Engineer: The target is a DUF4926 domain-containing protein from Cyanophyceae: MNETIKLLDVVALTEDLPEVNLYRGQVGTIVEILAGGKAFEVEFCDPSGRTYESLGLQPEQFIVLYFAPVSRAYSSFQVNEPR

The starting nanobody, numbered sequentially along its chain, is: QVQLVETGGGLVQPGGSLRLSCTASGFTLGDYFNTWYRQAPGKQRELVAVIGAKKNRTNYTDSVRGRFTISRDNTKNMVYLQMNSLKPEDTAVYYCNVGLSESWGQGTQVTVSS

Here is the predicted structure of the unmutated complex.
Amino acid sequence: MNETIKLLDVVALTEDLPEVNLYRGQVGTIVEILAGGKAFEVEFCDPSGRTYESLGLQPEQFIVLYFAPVSRAYSSFQVNEPR
Amino acid sequence: QVQLVETGGGLVQPGGSLRLSCTASGFTLGDYFNTWYRQAPGKQRELVAVIGAKKNRTNYTDSVRGRFTISRDNTKNMVYLQMNSLKPEDTAVYYCNVGLSESWGQGTQVTVSS
Repeated sequence: MNETIKLLDVVALTEDLPEVNLYRGQVGTIVEILAGGKAFEVEFCDPSGRTYESLGLQPEQFIVLYFAPVSRAYSSFQVNEPR
Repeated sequence: QVQLVETGGGLVQPGGSLRLSCTASGFTLGDYFNTWYRQAPGKQRELVAVIGAKKNRTNYTDSVRGRFTISRDNTKNMVYLQMNSLKPEDTAVYYCNVGLSESWGQGTQVTVSS
């Protein structure tokens, strides 16, 4: 299990927070680590990258997302290049 | 297009200070969280500092905490990195960025040498 949530990790909400108009599946980025690693400030961004909300969250309220392709052990094929 | 220009680098003695500037054209920096990264020869680019878009919250990598300060001036559409108590290990090319953009400027060289 990965043990450390880090600055600039990309996360998705796992629950609805209707009082701040945020819902499960919305994507944000960790911009601050709070309470000694027990809470995190997350900035929620639209598809163009603009921040529309910022909120302190507990680790149980989000899941860390991984965007990079996964190379299998028996495959060394390098198909993805930087844009 | 995202166009970012870093300035303010130079040669400085250990213990010295520098202030880096990042200017953006074609968009408003304050709509995004902003970052400074650095890259020393033979090393991967690493995060140095971040400033949030909404609450102006800041955070830093451990090696610079207490010595560097990120700030933003929305009226000038600029982000700064004030670097104090510089050490030789701070020598690197410094880059600013917005959000999780993959577009990088040319950076500004900081060299800390006695």

What is the site like?

Analyst: The target offers a hydrophobic patch around L7, L8, V10 and V31, an acidic group of E32, E41 and E43, and a loop carrying G49, R50 and T51. Binder F33 sits on the patch, D31 pairs with target R50, and binder K55 and R57 reach the acids. Every structure and binding effect here comes from computer prediction, not measurement. The baseline is the best design so far.

Engineer: Does K54P+L100F leave binding intact?

Analyst: No, predicted binding is severely impaired, with no reliable pose. K54 in CDR2 lies against target T51, Y52 and S54, while L100 in CDR3 only grazes V10 and T29. Proline may distort CDR2, but the two mutations cannot be separated.

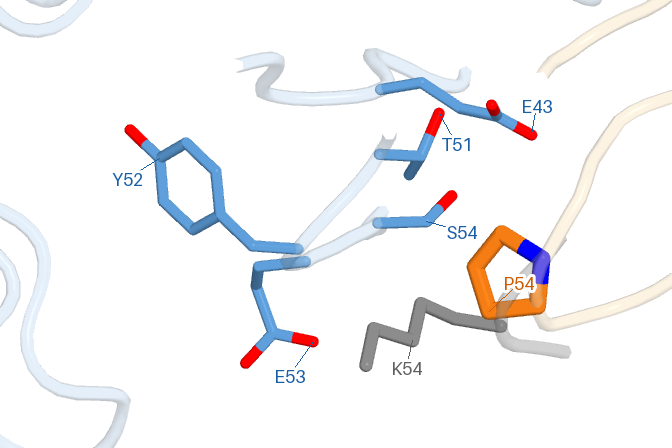
K54P near target T51, Y52 and S54, with the old side chain gray, the new one orange and target residues blue. Each close-up shows one of several predicted models, with close polar atoms joined by dashes; a bond that most other predictions lack is treated as absent in the text.

Engineer: Does Y32D+K54R+E102D improve recognition of the target?

Analyst: No, modelled recognition is far worse, and the pose is uncertain. Y32 in CDR1 rests on target G49 and R50, which a small aspartate may cover poorly. Arginine keeps the charge at 54, and E102 in CDR3 has no lasting contact to lose.

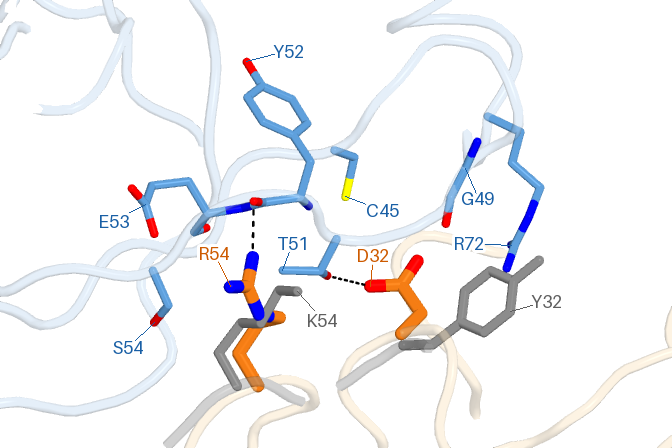
K54R and Y32D near target G49, T51, Y52 and S54.

Engineer: Does G52L+K55G leave binding unchanged?

Analyst: Yes, the prediction is about the same. In CDR2, glycine gives up K55's salt bridge to target E41 and its hydrogen bond to the S54 backbone. Leucine reaches target V31, whereas G52 only brushes E43. Gains and losses may cancel, and the starting design remains the baseline.

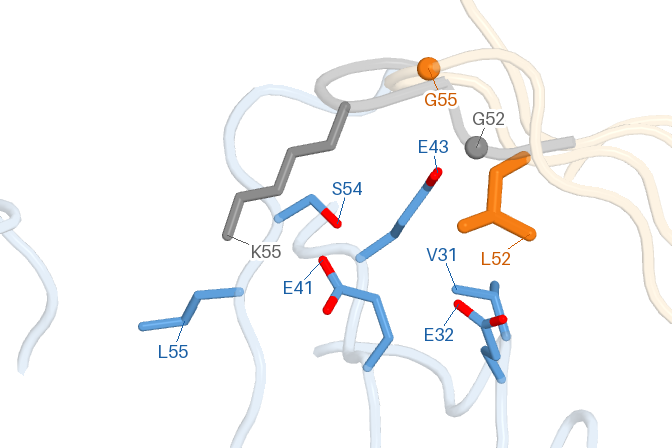
K55G and G52L near target V31, E41, E43 and S54.

Engineer: Does binding survive F33S+G52L+T58D?

Analyst: No, it is predicted to fall sharply, with no dependable pose. Serine removes the CDR1 ring that contacts target L8, T29, V31, E43 and C45, the likeliest cause. T58D also adds an acid in CDR2 near target E32.

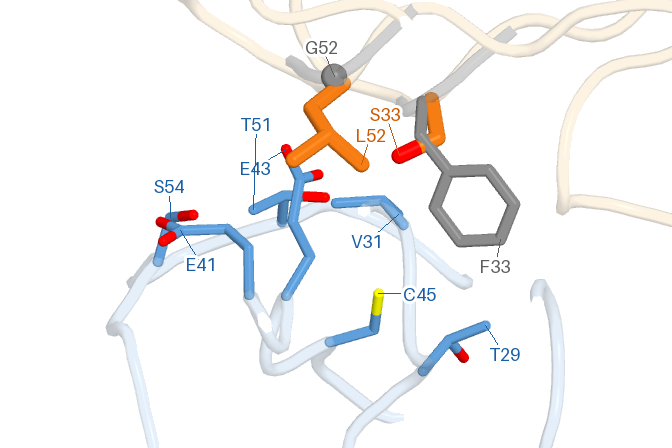
F33S and G52L overlaid on the baseline pose, near target T29, V31, E43 and C45.

Engineer: Is the target better recognized with F33Y+A53G+E102L?

Analyst: No, computed recognition is much poorer, and no convincing complex forms. Tyrosine brings a hydroxyl to a largely hydrophobic patch. Glycine may loosen CDR2 where A53 touches target T51 and bonds through its backbone to E43.

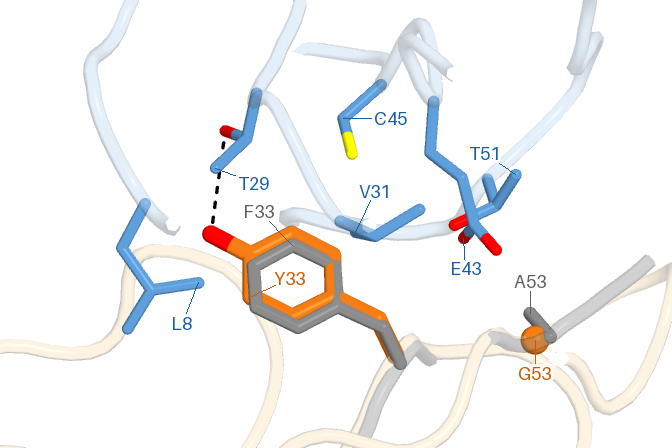
F33Y and A53G near target L8, V31, E43 and T51.

Engineer: Does binding stay the same with K54M+R57D+L100R?

Analyst: No, predicted binding goes up, and this becomes the baseline. M54 lies along target T51, E53 and S54. R100 hydrogen-bonds to the target L8 backbone and packs against V10, and framework Y37 now meets L8. These gains apparently outweigh D57 in CDR2, which trades salt bridges to target E32 and E41 for like-charge proximity.

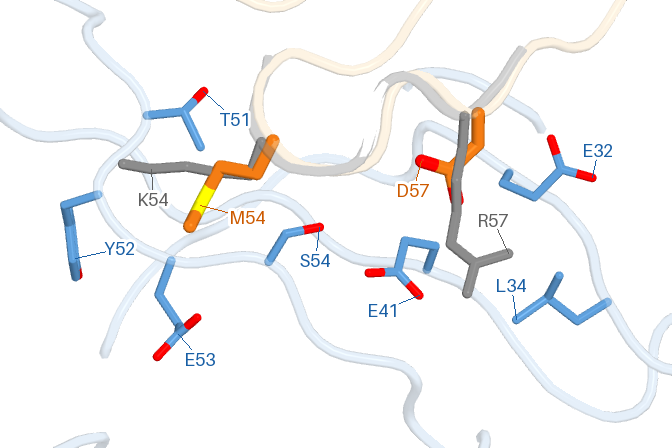
K54M and R57D near target E32, E41, T51, E53 and S54.

Engineer: Does Y32D+A53L leave binding intact?

Analyst: No, modelled binding is badly impaired, without a trustworthy pose. The ring over target G49 and R50 disappears again, and leucine may crowd the place where A53 meets target E43 and T51.

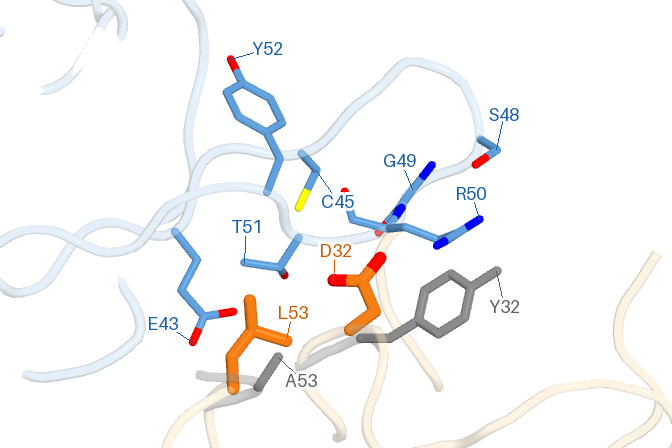
Y32D and A53L overlaid on the baseline pose, near target E43, G49, R50 and T51.

Engineer: Does F33H+G52Y confer better recognition?

Analyst: No, predicted recognition worsens greatly, and the placement is unreliable. Histidine is more polar than the phenylalanine over target L8 and V31, and tyrosine may be too bulky at 52.

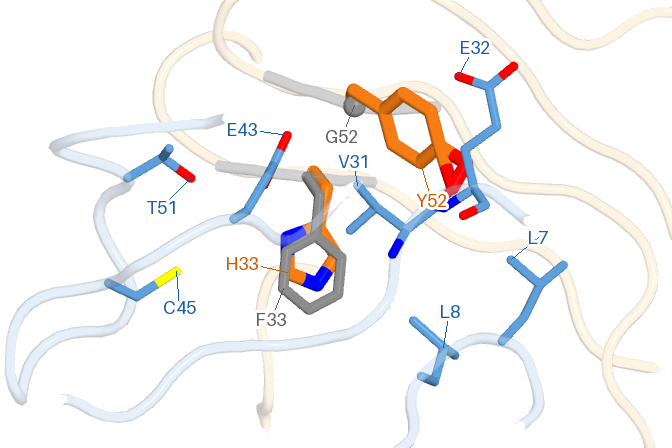
F33H and G52Y near target L8, V31, E32 and E43.

Engineer: Is binding unchanged by F33Y+G52S+T58F?

Analyst: No, computed binding drops steeply. Y33 keeps target L8, T29, V31 and C45 but leaves E43. S52 reaches target V31, and F58, like threonine, only skims E32. These modest shifts don't explain so large a drop.

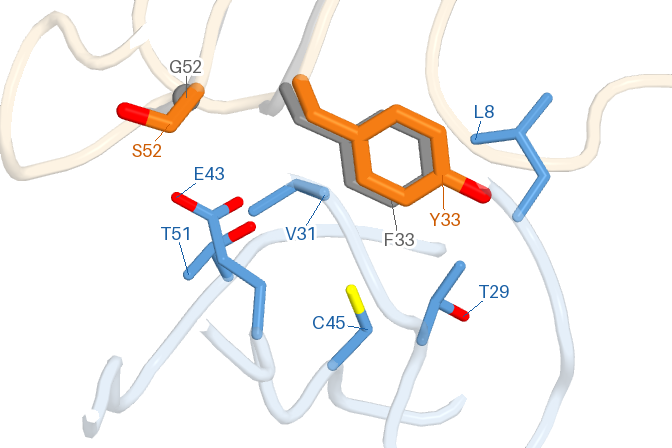
F33Y and G52S near target L8, T29, V31, E43 and C45.

Engineer: Does binding hold up with Y32N+R100K?

Analyst: No, it is predicted to weaken. N32 replaces ring packing on target G49 and R50 with hydrogen bonds to the G49 backbone and T51. K100 keeps the bond to the target L8 backbone but leaves V10, and binder F33 loses target C45. The new polar contacts seem not to repay the lost packing.

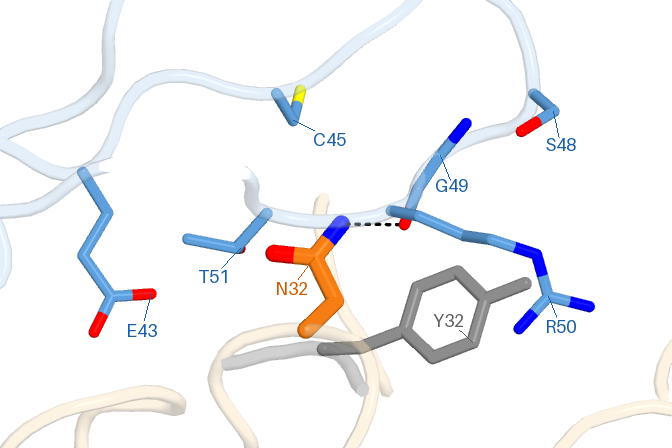
Y32N near target G49, R50 and T51.

Engineer: Does F33M+N56G+R100N improve recognition?

Analyst: No, modelled recognition is far worse. M33 holds only target T29 and V31, suggesting that a flexible chain cannot replace the ring. N100 loses the bond to target L8 and hardly reaches V10. Position 56 in CDR2 has no stable contact either way.

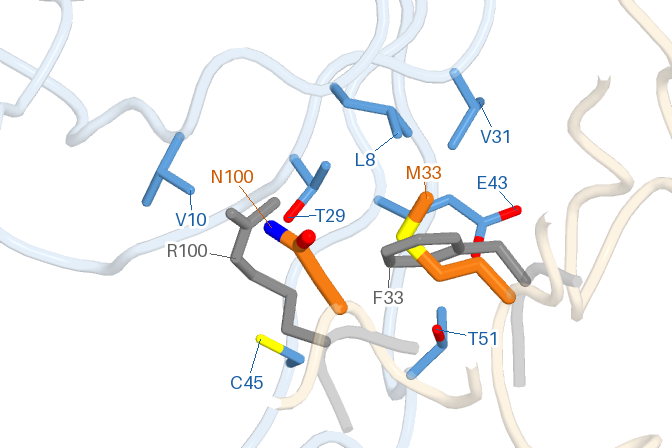
F33M and R100N near target L8, V10, T29 and V31.

Engineer: Does D31Q+N59Y+R100T leave binding unchanged?

Analyst: No, predicted binding falls a long way, with no credible pose. Glutamine in CDR1 cannot form D31's salt bridge to target R50. Tyrosine adds bulk in CDR2 beside target L7, and threonine is probably too short to bond to L8. Any of these could contribute.

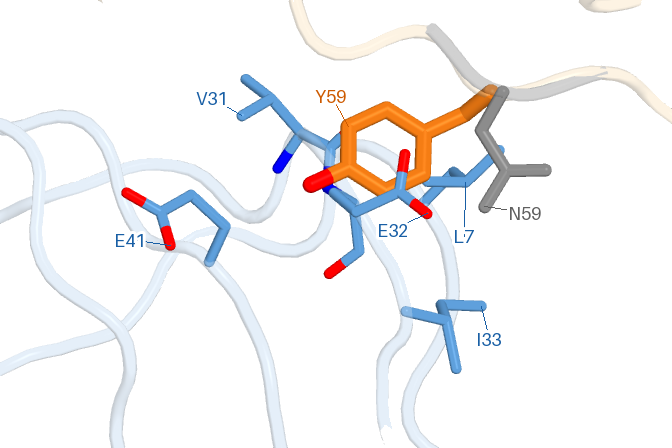
N59Y overlaid on the baseline pose, near target L7, V31 and E32.

Engineer: Does G52Q+N59S leave binding intact?

Analyst: Yes, and the prediction improves, making this the baseline. Where glycine offers almost nothing, Q52 packs against target V31 and hydrogen-bonds to E32, apparently suiting this boundary between hydrophobic and acidic surface. S59 keeps target L7 and adds a bond to the V31 backbone. The credit belongs to the pair.

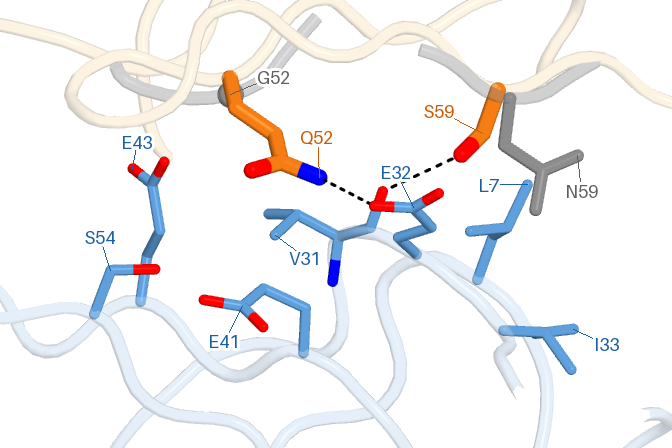
N59S and G52Q near target L7, V31 and E32.

Engineer: Is recognition better with T35L+S59M?

Analyst: No, it is predicted to be much worse, and the pose is doubtful. T35 in CDR1 already touches target L8, so leucine may not fit. Methionine is larger than S59 and lacks its hydroxyl beside the target V31 backbone.

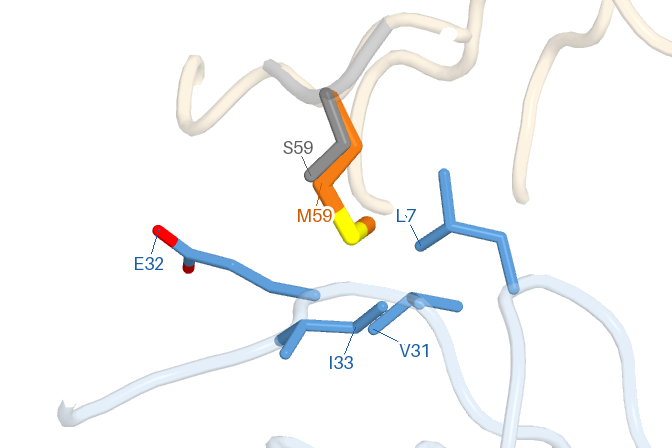
S59M overlaid on the baseline pose, near target L7 and V31.

Engineer: Does binding stay level with F33R+R100L?

Analyst: No, computed binding goes far down. R33 gains a salt bridge to target E43 and keeps T29 and V31, but loses C45. L100 touches target G49 instead of L8 and V10. The salt bridge apparently cannot make up for losing both the ring and R100's hydrogen bond.

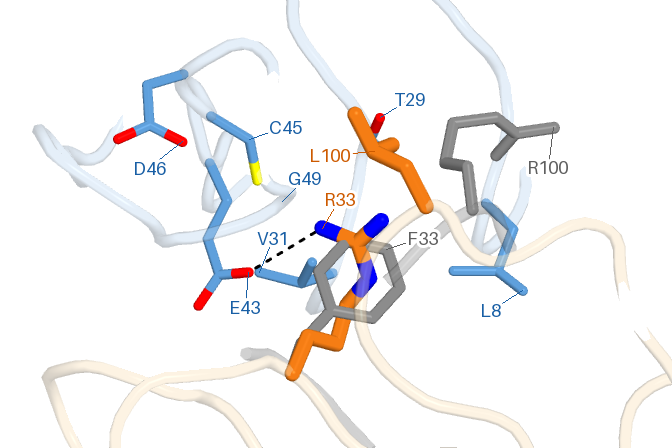
F33R and R100L near target L8, V31, E43, C45 and G49.

Engineer: Is binding preserved with Y32F+N56G+D57R?

Analyst: Yes, and predicted binding improves, so this is the new baseline. F32 covers target G49 and R50 as tyrosine does, and G56 makes no steady contact. Restoring R57 replaces a like-charge approach with salt bridges to target E32 and E41. That is the likeliest source of the gain, though it is not isolated.

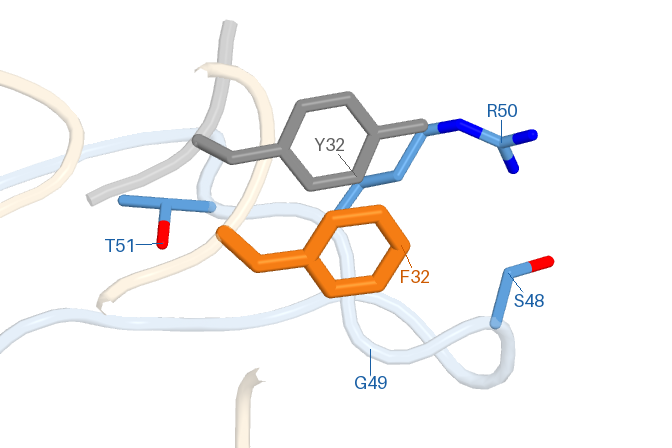
Y32F near target G49, R50 and T51.

Engineer: Does F32Y+Q52G+M54L confer improved recognition?

Analyst: No, modelled recognition worsens. The ring at 32 keeps its contacts, but G52 gives up target V31 and E32. L54 stays on target T51, E53 and S54 while losing Y52 and the backbone bond to E43. The CDR2 losses probably matter most.

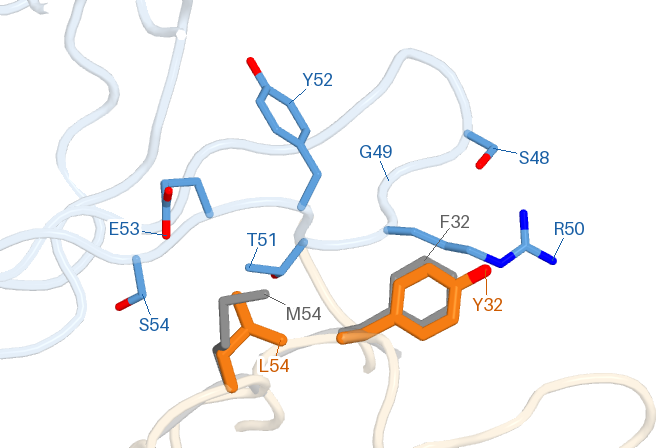
M54L and F32Y near target G49, R50, T51, Y52 and S54.

Engineer: Does Q52G+R100N+E102D leave binding unchanged?

Analyst: No, predicted binding goes down. Glutamine's contacts with target V31 and E32 vanish again. N100 hydrogen-bonds to target T29 but abandons L8 and V10, and D102 stays out of steady contact. This fits a role for Q52 and R100 without separating them.

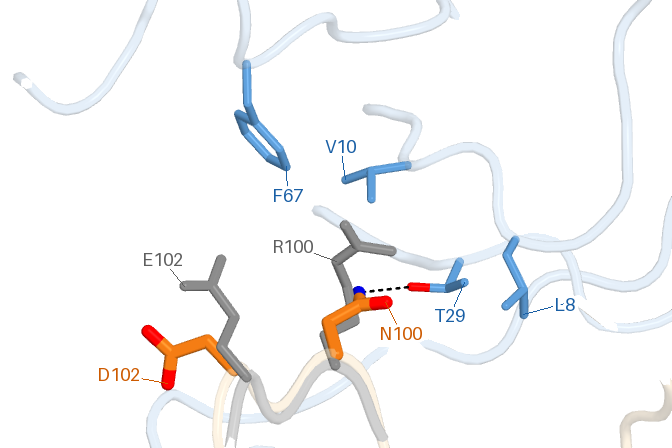
R100N and E102D near target L8, V10 and T29.

Engineer: Which design is best overall?

Analyst: It carries Y32F+G52Q+K54M+N56G+N59S+L100R, with R57 back as it began. Its predicted binding is far better than the starting design's, and the modelled interface is confident.

Its sequence is: QVQLVETGGGLVQPGGSLRLSCTASGFTLGDFFNTWYRQAPGKQRELVAVIQAMKGRTSYTDSVRGRFTISRDNTKNMVYLQMNSLKPEDTAVYYCNVGRSESWGQGTQVTVSS

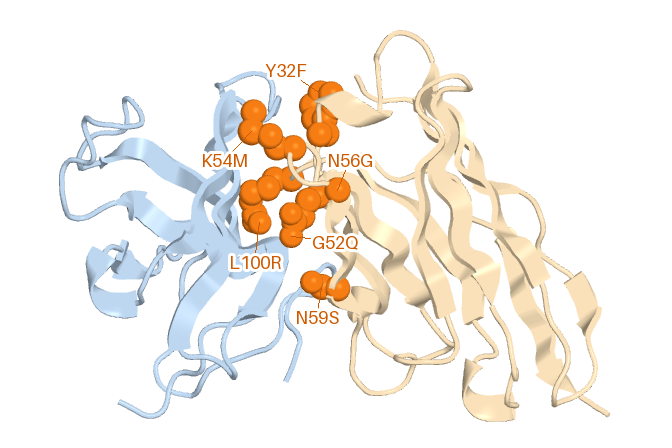
The final complex, with the target pale blue, the binder pale orange and side chains that differ from the start as orange spheres.

Engineer: What does this target want from a binder?

Analyst: The predictions favor phenylalanine at binder 33, over target L8, T29, V31 and C45, with T35, Y37 and L47 also covering L8. At the target loop, they favor an aromatic ring at binder 32 against G49 and R50, with D31 pairing with R50.

In CDR2, they favor glutamine at 52 spanning target V31 and E32, alanine at 53, methionine at 54 along target T51 to S54, and a small serine at 59. Binder R57 and K55 complement the target's acids, though K55 can be lost alongside G52L at little predicted cost. In CDR3, arginine at 100 reaches the target L8 backbone and V10.

The predictions argue against replacing F33, putting small polar residues at 32, or adding bulk at 35, 53 or 59, and they suggest avoiding an acid at 57. Since the mutations always come in groups, each single-position preference remains an inference.